The target was a dinitrogenase iron-molybdenum cofactor biosynthesis domain-containing protein from Bradyrhizobium, possibly represented by just one of its domains.

Target sequence: MKIDSTTFGTITIDGKTYEHDVVVRLSGEIVKRKKKLSKKLHGTSHVLSEDEARFLFERGCDQVVIGSGQMGNVHLSPEAEAYFERKGCEVLLKPTPEAIQMFNRSRARRIGLFHVTC

Starting minibinder sequence: DSDRERERRRQMEEFMEFAEKHMNAMFAYYEENRGDMSKEERRRFFRLMAEELEENMEAFERKFGPGDEELYPRFARMFEKLFERLERMMSQ

Structure prediction before any mutation:
Amino acid sequence: MKIDSTTFGTITIDGKTYEHDVVVRLSGEIVKRKKKLSKKLHGTSHVLSEDEARFLFERGCDQVVIGSGQMGNVHLSPEAEAYFERKGCEVLLKPTPEAIQMFNRSRARRIGLFHVTC
Amino acid sequence: DSDRERERRRQMEEFMEFAEKHMNAMFAYYEENRGDMSKEERRRFFRLMAEELEENMEAFERKFGPGDEELYPRFARMFEKLFERLERMMSQ
């Protein structure tokens, strides 16, 4: 599978354009990001909560690639960072245009979370 | 003022700062990129900005409610200014 491109508010994967934040599972399945898991705890989807990190993680995941938005404003809460560390899952966090390239180049068993706005 | 009230006010101020910073980042993105945006991209951008602003306002009201007579008017004024700025940009 290949992440083709991103624009403000969009991401195109295997020729299909999504107009919302997406999660790419280990299987390659594309699902909608559950922003409410972070908004409920932190008041914003730009601080990734532990609850959202638990939703993202899958057994066997070595790496999570996070597209932090076109301006790079998403970051992990300390609890989310600790969660991935305890799971032995490396976090790669970059602005979304860079993150999709990292995701495509990675040979690890990885998941992706891509924020498509700021 | 109890310690609990002081902490709640700090949380309200942090929420306001984050929301304003995020919206300002969206404004900056538009100013830097508008020359390369199609009509469709601009319409999508403004729709998404409006949605985000409304979601932030609703989240603030849900989390803090109308219980703080000193900070709530400041928060409402901040959102009013952000909406006014958005409207001006949309009319360009």
């Amino acid at each position: 599978m290949k992440i083709d491109s991103t624009t403000f508010g969009t991401i195109t994967i295997d020729g299909k354009t999504y107009e919302h934040d997406v999660v790419v599972r280990l299987s390659g399945e594309i699902v909608k990001r559950k922003k409410k898991l972070s908004k409920k705890l932190h008041g914003t989807s730009h601080v990734l909560s532990e609850d959202e990190a638990r939703f993202l993680f899958e057994r066997g995941c070595d790496q999570v690639v996070i597209g932090s938005g076109q301006m790079g404003n998403v970051h992990l809460s300390p609890e989310a960072e600790a969660y991935f560390e305890r799971k032995g899952c490396e976090v790669l966090l970059k602005p979304t245009p860079e993150a999709i390239q990292m995701f495509n180049r990675s040979r690890a068993r990885r998941i992706g979370l891509f924020h498509v706005t700021c | 003022d109890s310690d609990r009230e002081r902490e709640r006010r700090r949380q309200m101020e942090e929420f306001m700062e984050f929301a304003e910073k995020h919206m300002n980042a969206m404004f900056a993105y538009y100013e830097e990129n508008r020359g390369d945006m199609s009509k469709e991209e601009r319409r999508r951008f403004f729709r998404l900005m409006a949605e985000e602003l409304e979601e932030n306002m609703e989240a603030f009201e849900r989390k803090f409610g109308p219980g703080d007579e000193e900070l709530y008017p400041r928060f409402a004024r901040m959102f009013e200014k952000l909406f006014e700025r958005l409207e001006r940009m949309m009319s360009q």

All structures and binding effects described here were computed rather than measured.

The first variant carried E55Y, in helix 2 of the binder, where the glutamate formed a salt bridge with target K39. Carrying E55Y, the binder was predicted to be essentially unchanged in binding relative to the starting design, which remained the reference. The tyrosine rested against K39. An aromatic ring can lie along the hydrocarbon stem of a lysine, and this may have compensated for the lost charge pair.

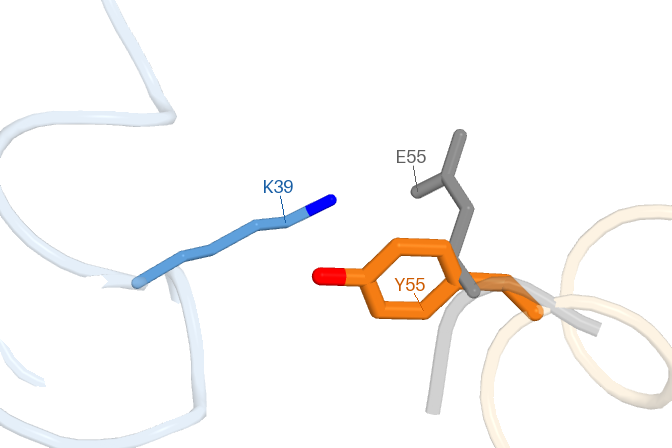
Binder substitution E55Y beside target K39, with the old side chain in gray, the new one in orange and the target in blue. Dashes in these pictures mark polar contacts in a single prediction; a bond that most other predictions lack is treated as absent in the text.

F15Y added a hydroxyl to a helix 1 phenylalanine that lay against target G43. With this substitution, the binder was predicted to bind about as before, and the reference was kept. The tyrosine also lay against G43. Glycine leaves the backbone exposed to a flat ring, and both residues presumably covered it in much the same way.

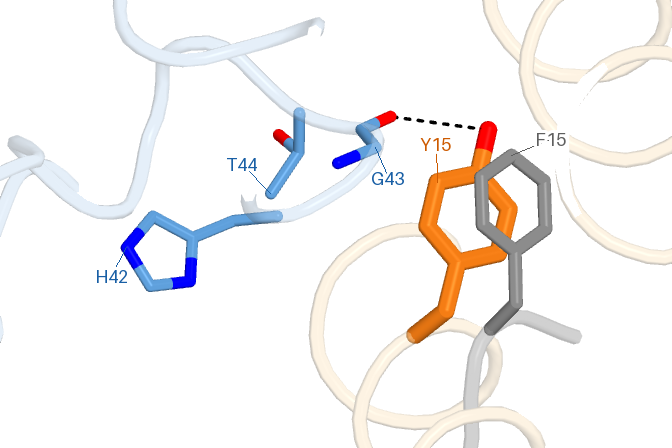
Binder substitution F15Y with target H42, G43 and T44.

R44M replaced a helix 2 arginine that touched T10, on a strand of the target. Set against the reference, the R44M variant was a weaker binder in the prediction and was dropped. It could not be placed reliably on the target, so its contacts were unknown. Methionine is long and flexible but lacks arginine's charged, hydrogen-bonding tip, which may have mattered here.

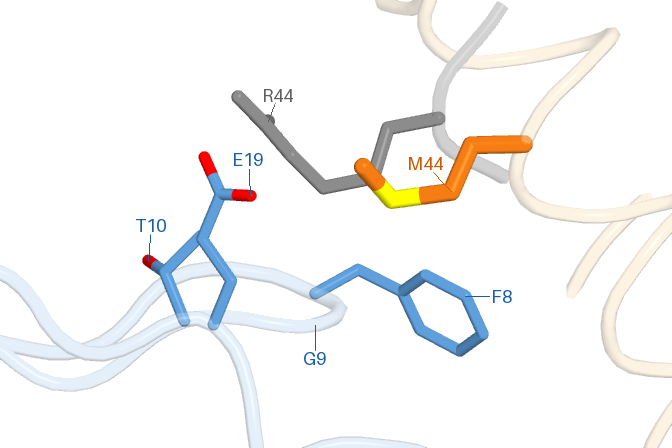
Binder substitution R44M with target F8, G9, T10 and E19.

Nearby in helix 2, E41Y altered a glutamate that only grazed target T7. There was reason to expect that E41Y made binding weaker, and it was not kept. The position of this complex was also uncertain. So marginal an original contact did little to explain the loss.

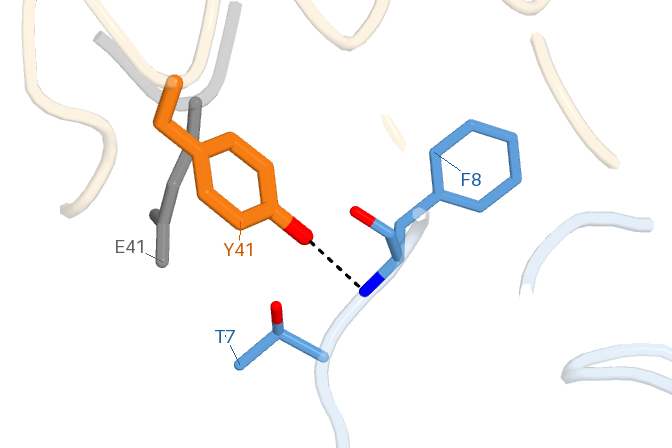
Binder substitution E41Y with target T7 and F8.

M26S shortened a helix 1 methionine that sat against target F8 and C118. Carrying M26S, the binder showed improved predicted binding and became the new reference. The serine only brushed those same residues. Less contact would not by itself explain a gain, but the methionine may have crowded a spot that neighboring side chains could fill more comfortably.

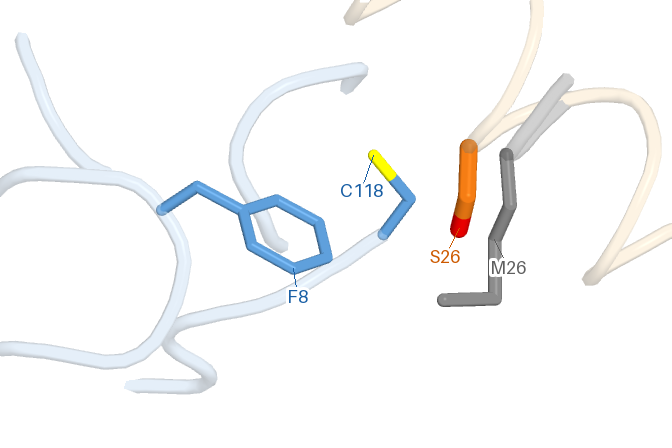
Binder substitution M26S with target F8 and C118.

On this background, H22V replaced a histidine one turn earlier in helix 1, which leaned on target H46 and hydrogen-bonded to it. The binder was now predicted to bind much more readily, and the variant, holding M26S and H22V, became the reference. The valine nestled against target H46, N73 and C118, and the binder shifted its position. Binder F15 gained contact with target G43, F18 moved from target T44 to H46, and A25 reached target M71. Meanwhile, binder Y29 left target C118, and binder R47 lost its salt bridge with target E19. A compact nonpolar side chain probably let the helix seat better, outweighing the polar interactions that were given up.

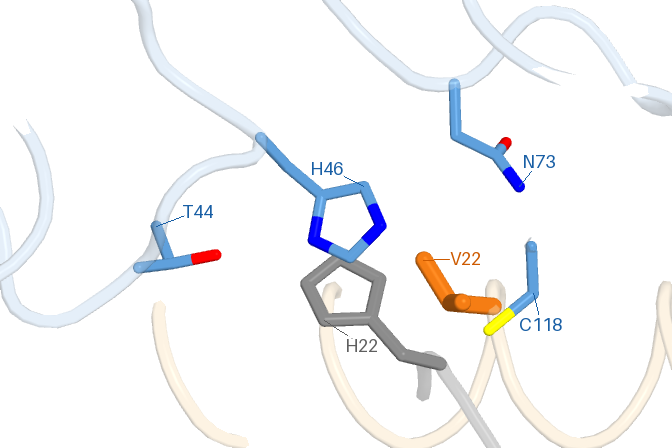
Binder substitution H22V with target T44, H46, N73 and C118.

F45L changed a helix 2 phenylalanine that met target F8. Compared with the reference, this variant was computed to be a weaker binder and was set aside. The leucine still reached F8, and binder A25 and S26 gained contact with target C118 and F8, respectively. However, binder F15 lost target G43, and V22 lost target N73 and C118. The aromatic ring may have both suited F8 and supported the way helix 1 sat on the target.

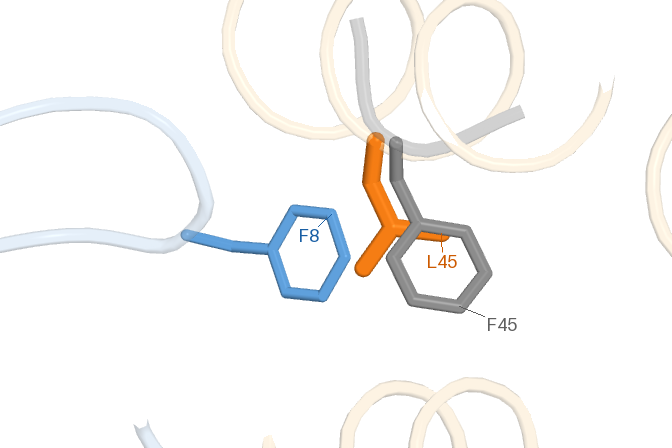
Binder substitution F45L with target F8.

The next variant combined R44A and E55K in helix 2. In the reference, binder R44 touched target G9 and T10 and formed a salt bridge with E19, while binder E55 paired with target K39. The pair of substitutions was expected to make binding much weaker and was rejected. No dependable arrangement of the complex emerged. Alanine could not reach for E19, and a lysine near K39 would bring like charges together, but their separate effects could not be resolved.

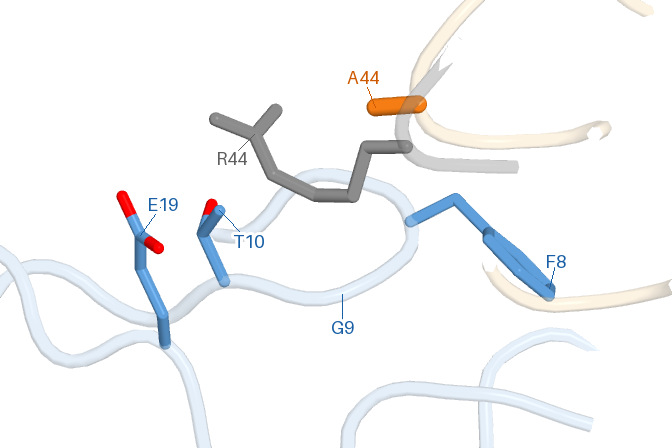
Binder substitution R44A with target F8, G9, T10 and E19.

E52I replaced a helix 2 glutamate that rested on target C118. Carrying E52I, the binder was greatly impaired in predicted binding, and the reference stood. The isoleucine made no lasting contact with the target. The binder shifted, separating its F15 from target G43 and its A25 from target M71. Isoleucine branches close to the backbone and has no charge, so it may have lacked the reach or polarity that this site needed.

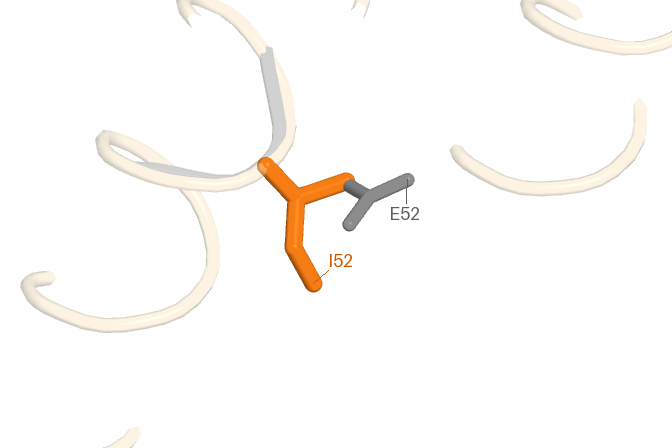
Binder substitution E52I, with the earlier binder superposed on the new pose and no target residue near enough to be drawn.

E55D and A59G were then introduced together in helix 2. Binder E55 formed the salt bridge with target K39, and A59 lightly touched target G43. The doubly substituted binder was predicted to bind more readily and became the reference, retaining M26S and H22V. The aspartate preserved the salt bridge, and the glycine still just skimmed G43. Shorter side chains may have allowed a closer approach to the target, although the contacts hardly changed and neither substitution could be credited alone.

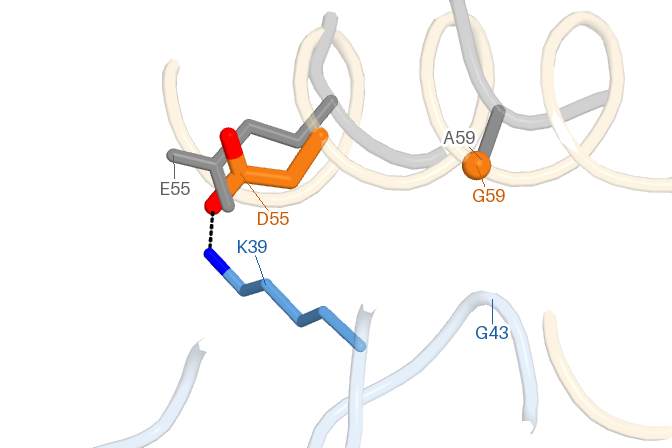
Binder substitutions E55D and A59G with target K39 and G43.

F15W enlarged the helix 1 ring that now covered target G43 and T44. Set against the new reference, the F15W variant was a weaker predicted binder and was discarded. The tryptophan made only glancing contact with target H42, G43 and T44. Binder V22 gained target H46, while F18 lost target N73. Since tyrosine had been tolerated earlier, this stretch of target backbone seemed to suit a single ring better than a fused pair.

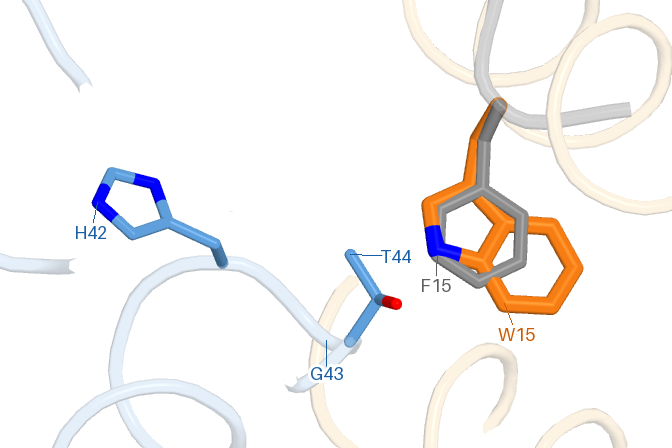
Binder substitution F15W with target H42, G43 and T44.

Another helix 2 variant paired F45V with R62Q. Binder F45 lay against target F8, whereas R62 had no consistent partner on the target. There was reason to expect much weaker binding from this combination, and it was not carried forward. The valine still touched F8, and the glutamine hydrogen-bonded to the backbone of target K39 and K40. Binder V22, A25 and S26 found new contacts, but V22 and M49 lost target C118, and Y29 lost target M71. Removal of the ring was a plausible cause, given the F45L result, though R62Q might also have contributed.

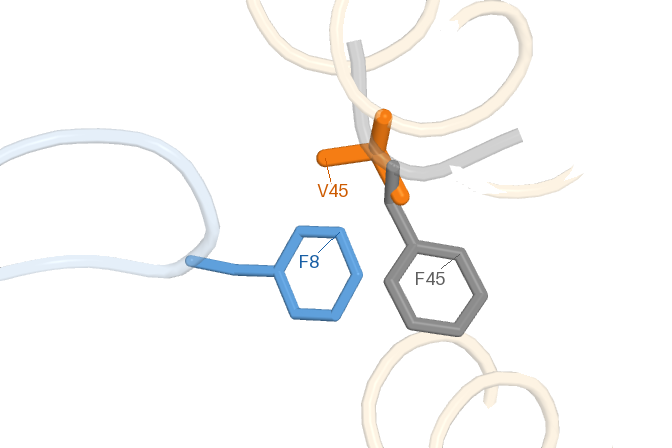
Binder substitution F45V with target F8.

A25S added a hydroxyl to a helix 1 alanine that sat against target M71. Carrying A25S, the binder was about unchanged in predicted binding, so the reference kept its alanine. The serine maintained contact with M71 and hydrogen-bonded to target N73. Binder F18 lost N73, and V22 gained target H46. A new hydrogen bond often only repays the cost of stripping water from its partners, which may have been the case here.

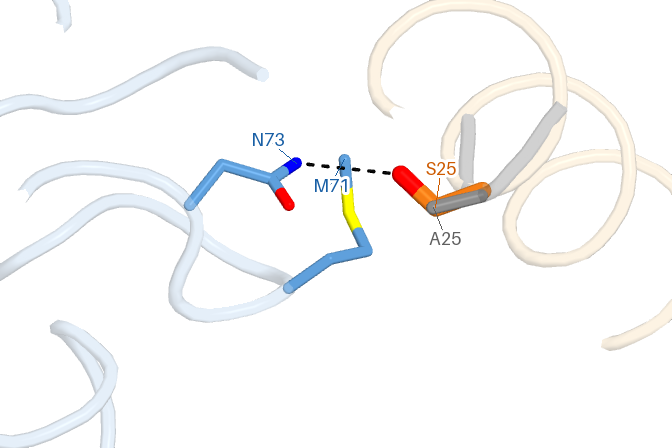
Binder substitution A25S with target M71 and N73.

A25W placed a tryptophan at that same position facing target M71. The binder was then predicted to bind far less readily, and the substitution was rejected. The indole touched target F8, Q70, M71 and C118, but binder Y29 lost M71 and F18 lost target H75. In a space that accepted alanine or serine, the large ring probably made its contacts by displacing better-fitting neighbors.

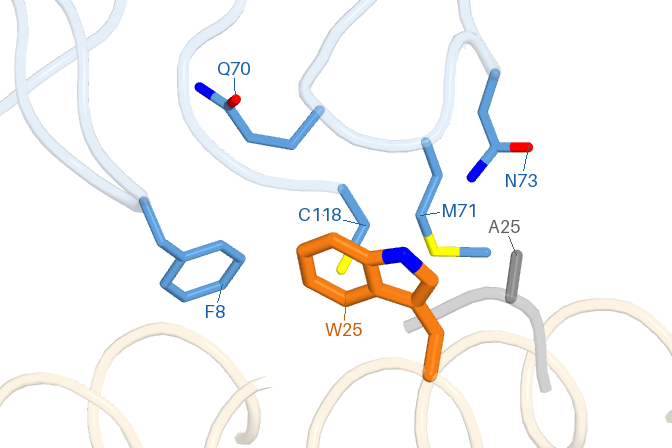
Binder substitution A25W with target F8, Q70, M71, N73 and C118.

E52V returned to the helix 2 glutamate lying against target C118. Relative to the reference, this variant was modelled as a weaker binder and was not retained. The valine still touched C118, so the contacts alone did not account for the decline. Together with E52I, the result suggested that a branched nonpolar residue was a poor stand-in for the flexible, charged glutamate.

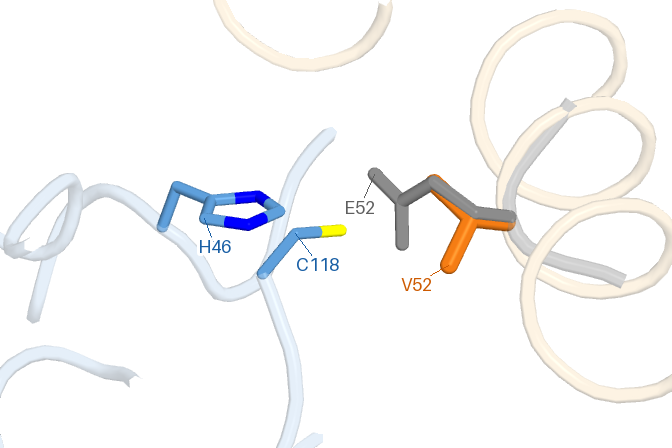
Binder substitution E52V with target H46 and C118.

F45V was next combined with K63L, also in helix 2. Binder F45 met target F8, and K63 hydrogen-bonded to the backbone of target L41. These substitutions were expected to weaken binding greatly, and the reference was kept. The valine stayed against F8, while the leucine, whose side chain cannot hydrogen-bond, settled on target G43. Binder V22, A25 and S26 again gained contacts, but F18 lost target H75, and both M49 and E52 lost target C118. Every variant lacking the F45 ring had fared worse, which pointed to its importance while leaving the cost of K63L unknown.

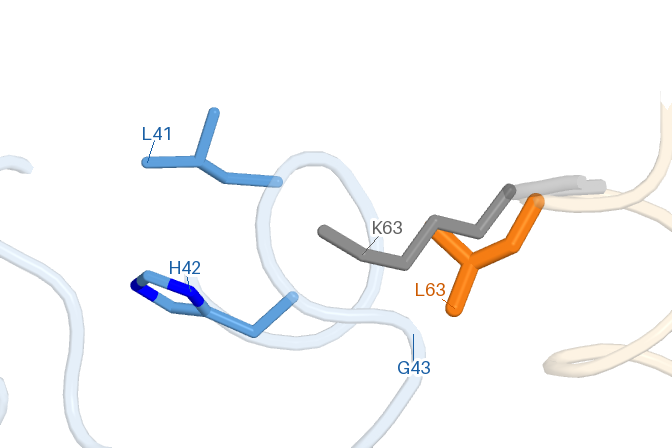
Binder substitution K63L with target L41, H42 and G43.

E52A and D55L removed two acidic side chains from helix 2, the first resting on target C118 and the second paired with target K39. Carrying both, the binder was severely impaired in predicted binding and was discarded. It adopted a different pose, in which neither new residue kept a stable contact with the target. The acids may have helped hold this helix in register, although their individual shares were unclear and tyrosine had once been tolerated at position 55.

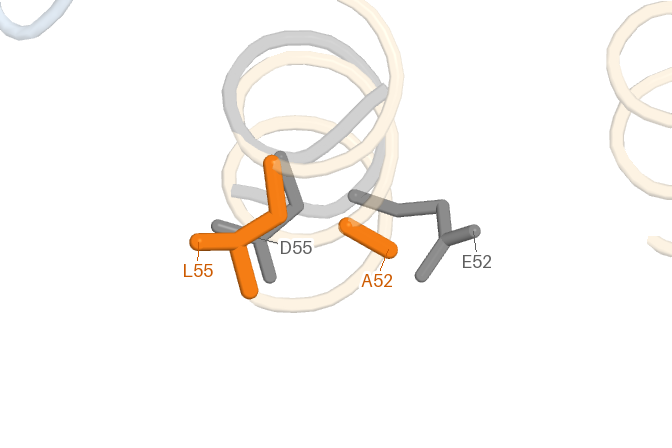
Binder substitutions E52A and D55L, with the earlier binder superposed on the new pose and no target residue near enough to be drawn.

F15R put a charged side chain in place of the helix 1 ring covering target G43 and T44. With it, the binder was predicted to bind much less readily, and the reference was unchanged. The arginine touched G43 and hydrogen-bonded to the backbone of target H42, but it no longer covered T44, and binder F18 lost target N73. The hydrogen bond apparently could not replace the close fit of a phenylalanine-sized ring.

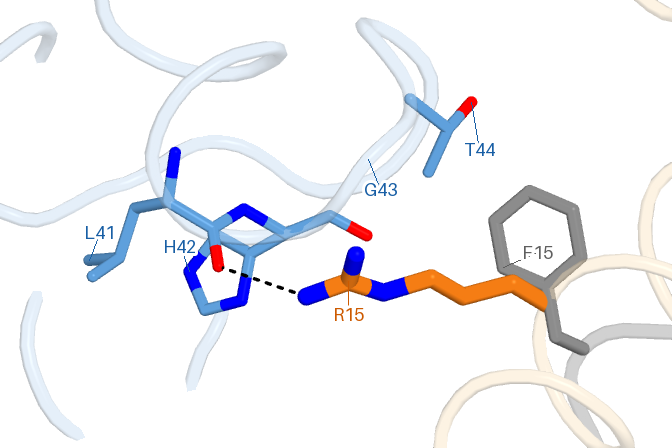
Binder substitution F15R with target L41, H42, G43 and T44.

The best design overall therefore carried H22V, M26S, E55D and A59G. Its predicted binding was far stronger than that of the starting design, and its interface was modelled with confidence.

Final sequence: DSDRERERRRQMEEFMEFAEKVMNASFAYYEENRGDMSKEERRRFFRLMAEELEDNMEGFERKFGPGDEELYPRFARMFEKLFERLERMMSQ

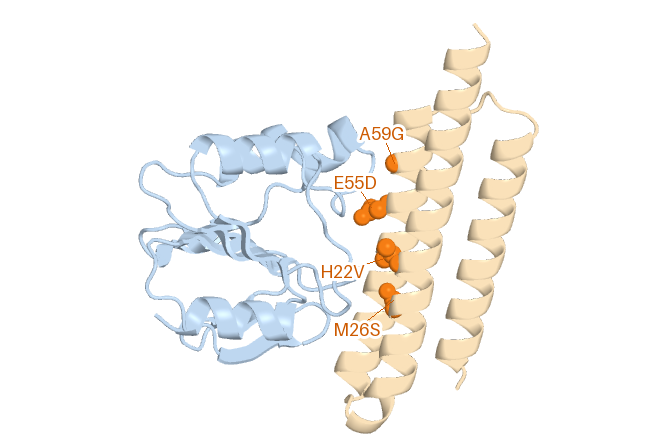
The whole final complex, with the target in pale blue, the binder in pale orange and the side chains that differ from the start as orange spheres.

For this target, the predictions favored aromatic rings around a group of small side chains on binder helix 1. Position 15 suited phenylalanine, or tyrosine in the starting background, over target G43. A compact valine at 22, against target N73 and C118, gave the largest gain. Position 25 accepted alanine or serine beside target M71, and serine was preferred to methionine at 26. Binder F18, against target H46, N73 and H75, and Y29, against target F8 and M71, flanked these residues but were never varied.

On helix 2, the predictions favored keeping phenylalanine at 45 against target F8, which the untested binder residues L48 and M49 also touched. They favored arginine at 44 near target T10, glutamate at 52 against target C118, and aspartate at 55 facing target K39, supported only in combination with glycine at 59. Binder K63 held the backbone of target L41, though its value was never isolated. The predictions argued against tryptophan at 15 or 25, arginine at 15, tyrosine at 41, smaller aliphatic residues at 45, and nonpolar replacements at 44 or 52. Added contacts and hydrogen bonds did not reliably improve predicted binding, and all the substitutions that were kept made side chains smaller.